User: The target is magnesium-dependent phosphatase 1.

Target sequence: MARFPKLAVFDLDYTLWPFWVDTHVDPPFHRSSDGTVLDSRGRTIRLYPDVPEILERLQGLGVPVAAASRTGEIKGANQLLELFGLLRYFVHLEIYPGSKVTHFQRLQQKTGVPFSQMIFFDDEKRNIVDVGKLGTE

Starting nanobody, numbered sequentially along the chain: QVQLVESGGGLVQPGRSLRLSCAASGYSVKDYVSAWYRQAPGKQRELVASIFTNGVTNYADSVKGRFTISRDNGKNTVYLQMNSLKPEDTAVYYCNVAASDYWGQGTQVTVSS

Backbone model:
């Protein structure tokens, strides 16, 4: 069995959901009576469909998961993580503006995991690693 | 209101064992990743162990084989069993509900001959 990463780090915008939370939608968000997550203008907010399954798979393999996002819409991003029931998977959130270098430096500081043992998922490549392949290959 | 209360720390000789407890209120430990962290003086906080909602565990390399994280959902409590303690395990130990702002006040563990 191949060695697992010690920490999986996810971007939020265009990684968990197909939009920029500070631009494309209008926080605050809420859950409607039918369970749908809506923004303040009533638009339906959805994750990418594979996201919950990927996070469940990482949990099944015991791989800790963290978030790293440069968004300035900090409250809204945290609210979406809560409303979609995703907080249960994350050991750390680094959600604030600035260079991603800062986010990763803080994650290393908080977790003690060296950068070489982290894997990062971001929106530019849709670089979601198949956890099953990492665990079975 | 979420509260986390760590206990079980103390002064022990190398090679001995301690069991830390984290009593939680205001949420159910079964629904979130729970973790133990430690911070030694002058050092950065380190993730030591985590227990996932499905019961799977993960450990830092420095404690693997010596420490065991567990939980009792009925008592809403997370534990850290620390065996074969070494001086480098000296730190304040904190429990945390992962991905949240809720932290306990910590419990001091000192391993000294």

Every structure and binding verdict here is computed, not measured.

The first step changes the binder's Phe52 to isoleucine. Pick the word for Phe52Ile's binding: stronger or weaker?

Advisor: Weaker, by prediction. Phe52, in CDR2, rests against the target's Gln59, Gly62, Val63 and Pro64. With isoleucine, no reliable binding pose emerges, suggesting that a branched hydrophobic group cannot replace the flat ring. The starting design remains the baseline.

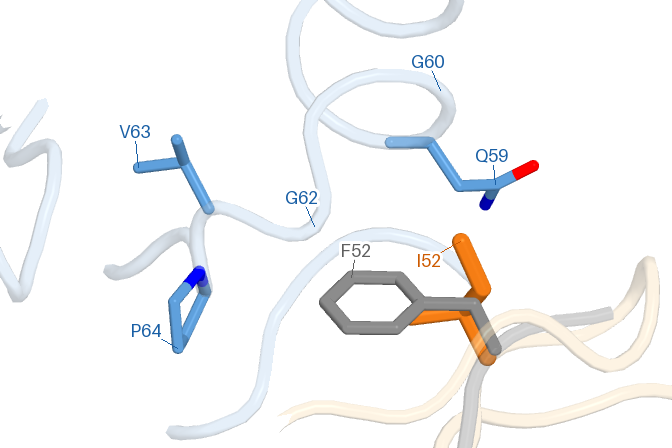
Phe52Ile beside target Gln59, Gly62, Val63 and Pro64, with the old side chain gray, the new one orange and target residues blue. The close-ups each come from a single predicted structure, whose polar contacts are dashed; the discussion ignores those that don't recur across predictions.

User: Could Tyr32Trp with Phe52Pro boost affinity?

Advisor: No, the pair is predicted to reduce it. The binder's Tyr32, in CDR1, only grazes target Arg88, and the variant's placement is uncertain. Losing the Phe52 ring is a plausible cause, though the two effects cannot be separated.

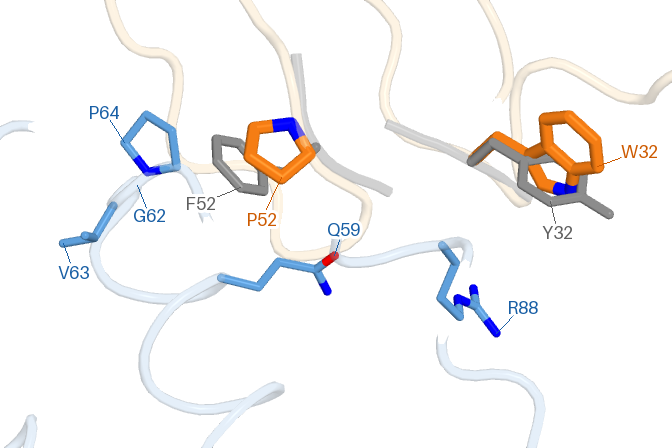
Tyr32Trp and Phe52Pro overlaid on the baseline pose, near target Gln59, Pro64 and Arg88.

User: Real talk, is Asn54Ala bad news for binding?

Advisor: Yes, predicted binding suffers. Asn54, in CDR2, lies against target Gln59, and the alanine variant has no dependable pose. A methyl group may be a poor partner for glutamine's polar amide.

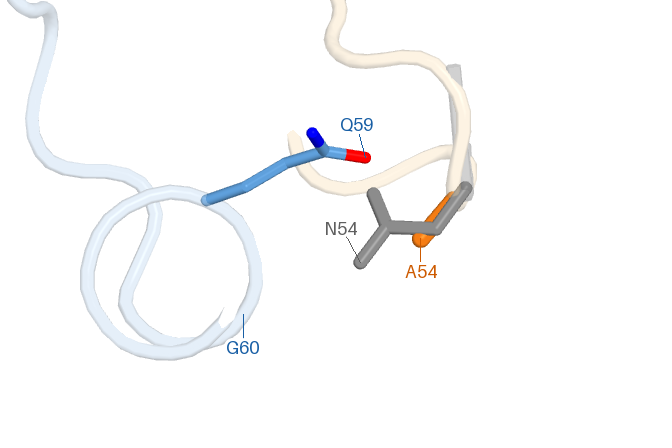
Asn54Ala beside target Gln59 and Gly60.

User: Rate Thr53Asp with Ala98Gly for binding.

Advisor: Harmful, the predictions suggest. Thr53, in CDR2, hydrogen-bonds to target Gln59 and leans on Arg88, while Ala98, in CDR3, skims target Leu87, Phe90 and Val91. Aspartate might seem suited to a nearby arginine, but there is no trustworthy pose to show such a pairing, and neither change can be blamed alone.

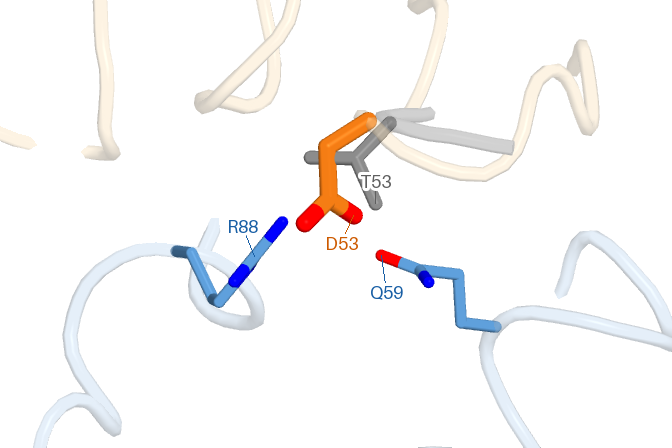
Thr53Asp overlaid on the baseline pose, with target Gln59 and Arg88.

User: Does Asn54Thr with Val56Thr sacrifice binding strength?

Advisor: Yes, modelled strength drops. In the baseline's CDR2, Asn54 meets target Gln59, and Val56 brushes target Gln59, Gly60 and Gly62. The variant cannot be placed reliably, so the contacts leave the cause open.

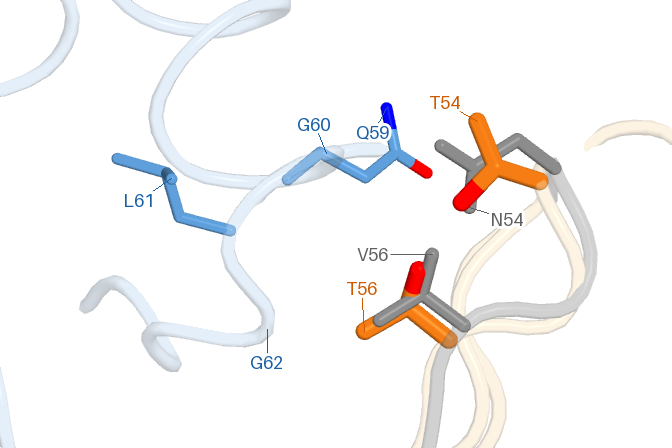
Asn54Thr and Val56Thr beside target Gln59, Gly60, Leu61 and Gly62.

User: Stronger or weaker: which describes binding with Val33Gln?

Advisor: Weaker, as computed. Val33, in CDR1, sits against target Tyr89 and Val91 and shares a backbone hydrogen bond with Arg88. The variant has no convincing pose, perhaps because a long polar side chain suits that hydrophobic patch poorly.

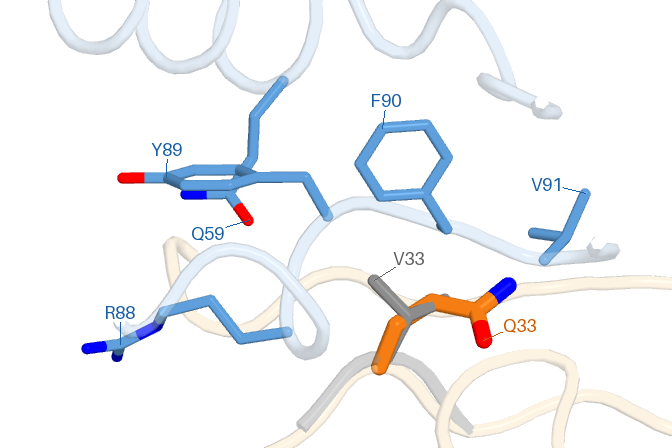
Val33Gln overlaid on the baseline pose, near target Arg88, Tyr89 and Val91.

User: Could Ala99Asp boost affinity?

Advisor: No, it is expected to reduce binding. Ala99, in CDR3, forms backbone hydrogen bonds with target Phe90 and Val91 and touches Leu93. The new pose is uncertain, but burying a charge in such close quarters would probably be costly.

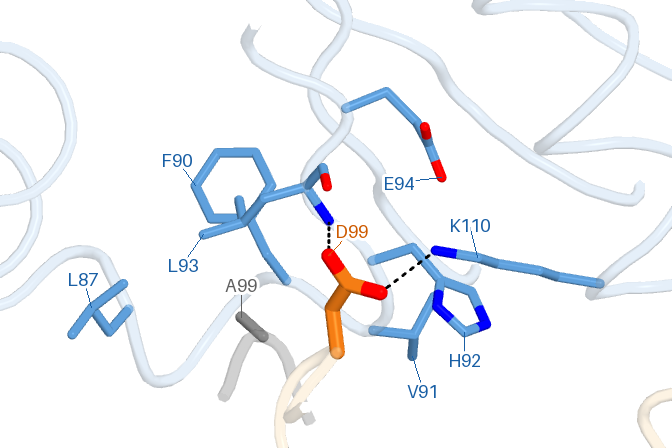
Ala99Asp among target Leu87, Phe90, Val91 and Leu93.

User: Is Asn54Ser with Ala98Gly bad news for binding?

Advisor: No, good news: predicted binding rises. Where the binder's Asn54 simply rests against target Gln59, Ser54 hydrogen-bonds to it through both backbone and side chain. Binder Gly98 keeps only a faint contact with target Phe90. The new bonds could explain the gain, but neither change is tested alone. Both enter the baseline.

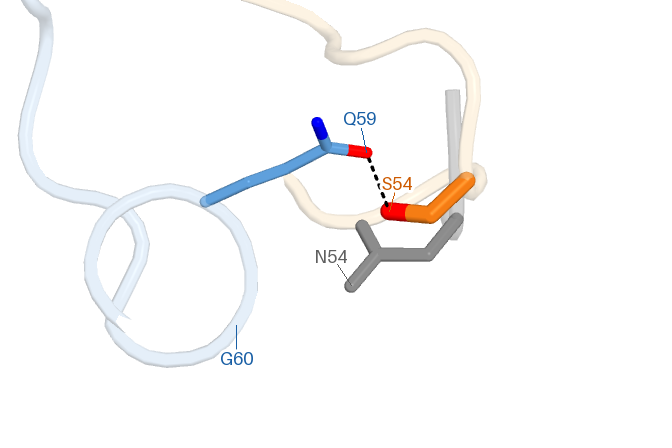
Asn54Ser beside target Gln59 and Gly60.

User: How does Val33Thr rate for binding?

Advisor: Very harmful, by prediction. The binder's Val33 still contacts target Tyr89 and Val91, whereas the threonine variant lacks a reliable pose. Threonine has nearly valine's shape, with a hydroxyl replacing a methyl. Together with the glutamine result, this suggests the site needs a nonpolar side chain.

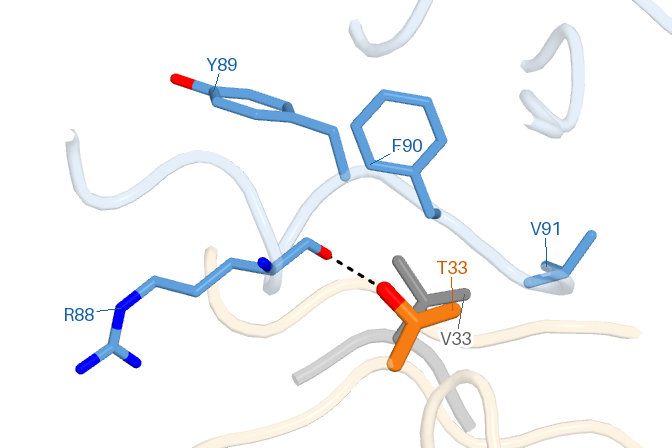
Val33Thr beside target Arg88, Tyr89, Phe90 and Val91.

User: Does Asp101Tyr sacrifice binding strength?

Advisor: Yes, computed strength falls. Asp101, in CDR3, lightly touches target Lys110. Tyrosine instead hydrogen-bonds to target Asn78, and binder Val33 regains its starting backbone bond to target Arg88. Losing a negative charge near the lysine may outweigh those additions.

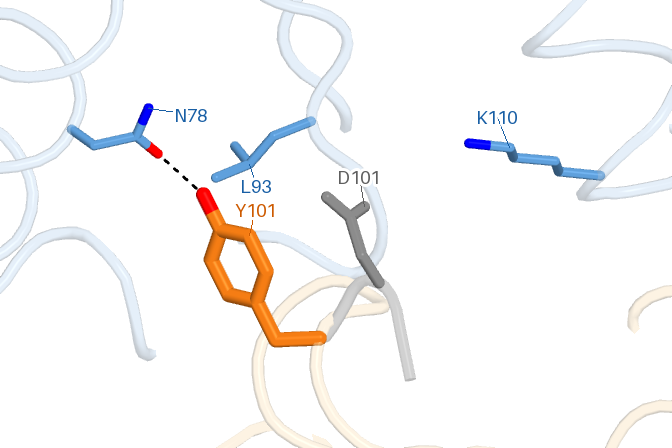
Asp101Tyr with target Asn78, Leu93 and Lys110.

User: Pick the word for Phe52Trp's binding: stronger or weaker?

Advisor: Much weaker, by prediction. The binder's Phe52 fits against target Gln59, Gly62, Val63 and Pro64, while tryptophan yields no credible pose. Being aromatic is apparently not enough, and the double ring may be too bulky.

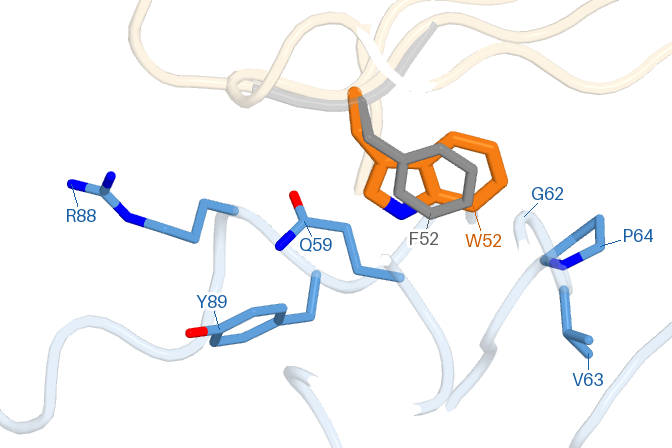
Phe52Trp near target Gln59, Gly62, Pro64 and Tyr89.

User: Could Phe52Tyr with Ser54Thr boost affinity?

Advisor: No, predicted binding falls sharply, and the pose is unresolved. Tyrosine adds a hydroxyl to the binder ring beside target Val63 and Pro64, while threonine adds a methyl where serine bonds to target Gln59. Either could disturb the fit.

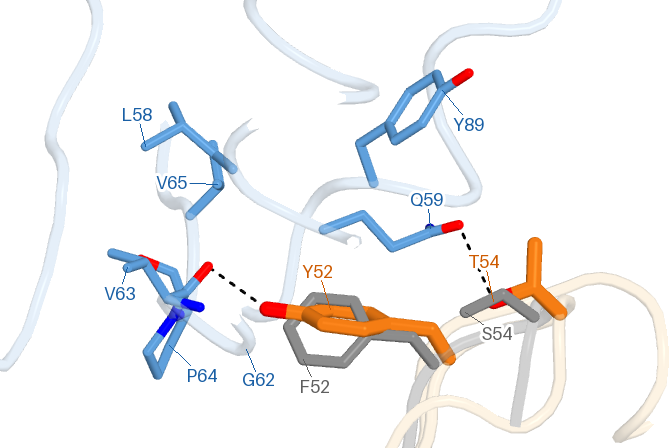
Phe52Tyr and Ser54Thr near target Leu58, Gln59, Val63 and Pro64.

User: Frankly, is Phe52Asp bad news for binding?

Advisor: Yes, modelled binding suffers badly. No dependable arrangement replaces the binder ring's contacts with target Gln59, Gly62, Val63 and Pro64. Aspartate probably covers too little surface and is costly to pull out of water.

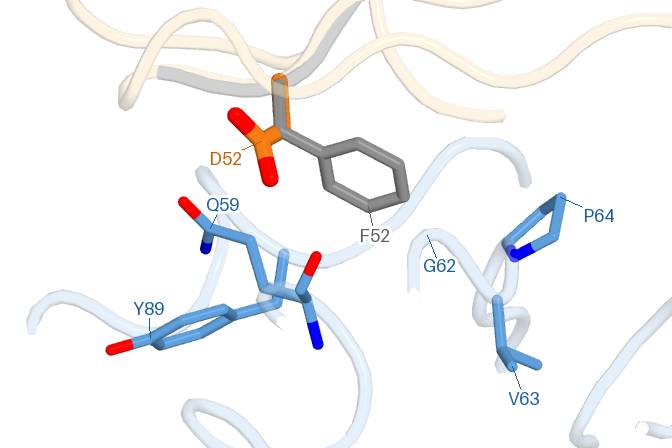
Phe52Asp overlaid on the baseline pose, near target Gln59, Val63 and Pro64.

User: Rate Tyr32Arg for binding.

Advisor: Beneficial, the predictions suggest, and it joins the baseline. The binder's Tyr32 by now lies against target Leu87, which arginine only grazes. Elsewhere, binder Ala99 recovers its backbone bonds to target Phe90 and Val91 but loses its packing against Phe90. Packing also lapses between binder Tyr37 and target His92, and between binder Arg45 and target Lys110. The gain may come from this resettling, since arginine's own contacts do not explain it.

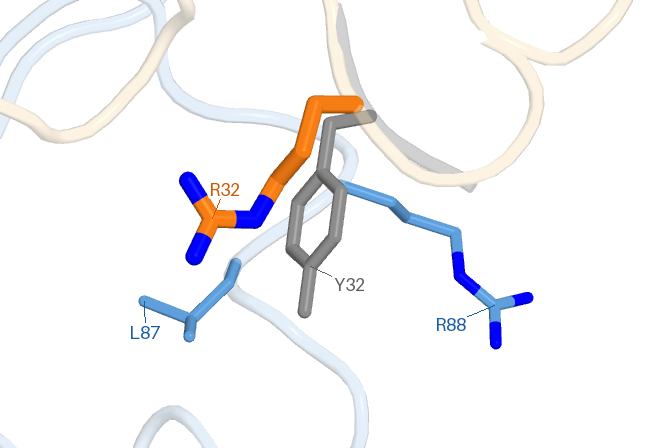
Tyr32Arg beside target Leu87 and Arg88.

User: Does Ser50Ile sacrifice binding strength?

Advisor: No, predicted strength improves, and the change is kept. Ser50, in CDR2, scarcely reaches target Pro64, whereas isoleucine nestles against both Pro64 and Phe4, plausibly filling a hydrophobic gap. Binder Leu47 also meets target Phe4, and binder Gln44 and Asn58 gain hydrogen bonds to the target backbone at Gln108 and Gly62, respectively. In exchange, binder Asp61 loses its salt bridge to target Lys6, Leu47 its packing against target Thr111, and Asn58 its packing against target Pro64.

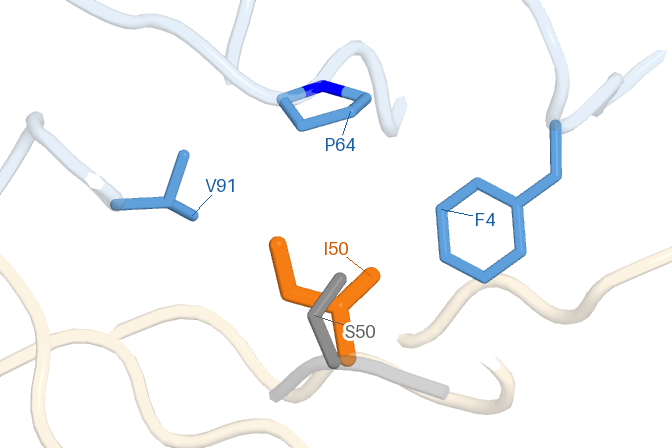
Ser50Ile beside target Phe4, Pro64 and Val91.

User: Which design comes out best overall?

Advisor: The one carrying Tyr32Arg, Ser50Ile, Asn54Ser and Ala98Gly: QVQLVESGGGLVQPGRSLRLSCAASGYSVKDRVSAWYRQAPGKQRELVAIIFTSGVTNYADSVKGRFTISRDNGKNTVYLQMNSLKPEDTAVYYCNVGASDYWGQGTQVTVSS

It is predicted to bind far better than the starting design, with a confidently modelled interface.

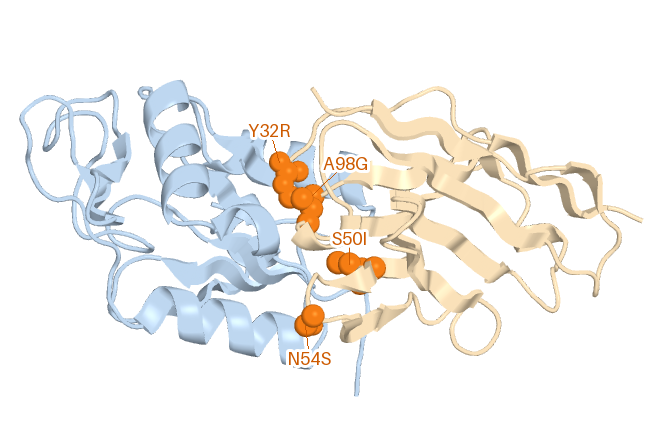
The whole final complex, with the target pale blue, the binder pale orange and side chains that differ from the start as orange spheres.

User: What does this target want from a binder?

Advisor: The predictions favor closely fitted nonpolar side chains: binder Phe52 against target Gln59 and Gly62 through Pro64, Ile50 against target Phe4 and Pro64, and Val33 against target Tyr89 and Val91. They also favor a small, uncharged Ala99, whose backbone pairs with target Phe90 and Val91.

Around these, they favor the binder's small polar Thr53 and Ser54 beside target Gln59, though Ser54 arrives together with Gly98 and shows only packing in the final model. Arginine is preferred to tyrosine at binder position 32, and aspartate to tyrosine at 101, where it ends up in a salt bridge with target Lys110. The framework contributes too: Tyr37 hydrogen-bonds to target His92, while Gln44, Arg45 and Leu47 bond to the target backbone at Gln108, Gly112 and Thr111.

The predictions argue against replacing the binder's Phe52, even with another aromatic, and against polar side chains at 33, alanine at 54 or aspartate at 99.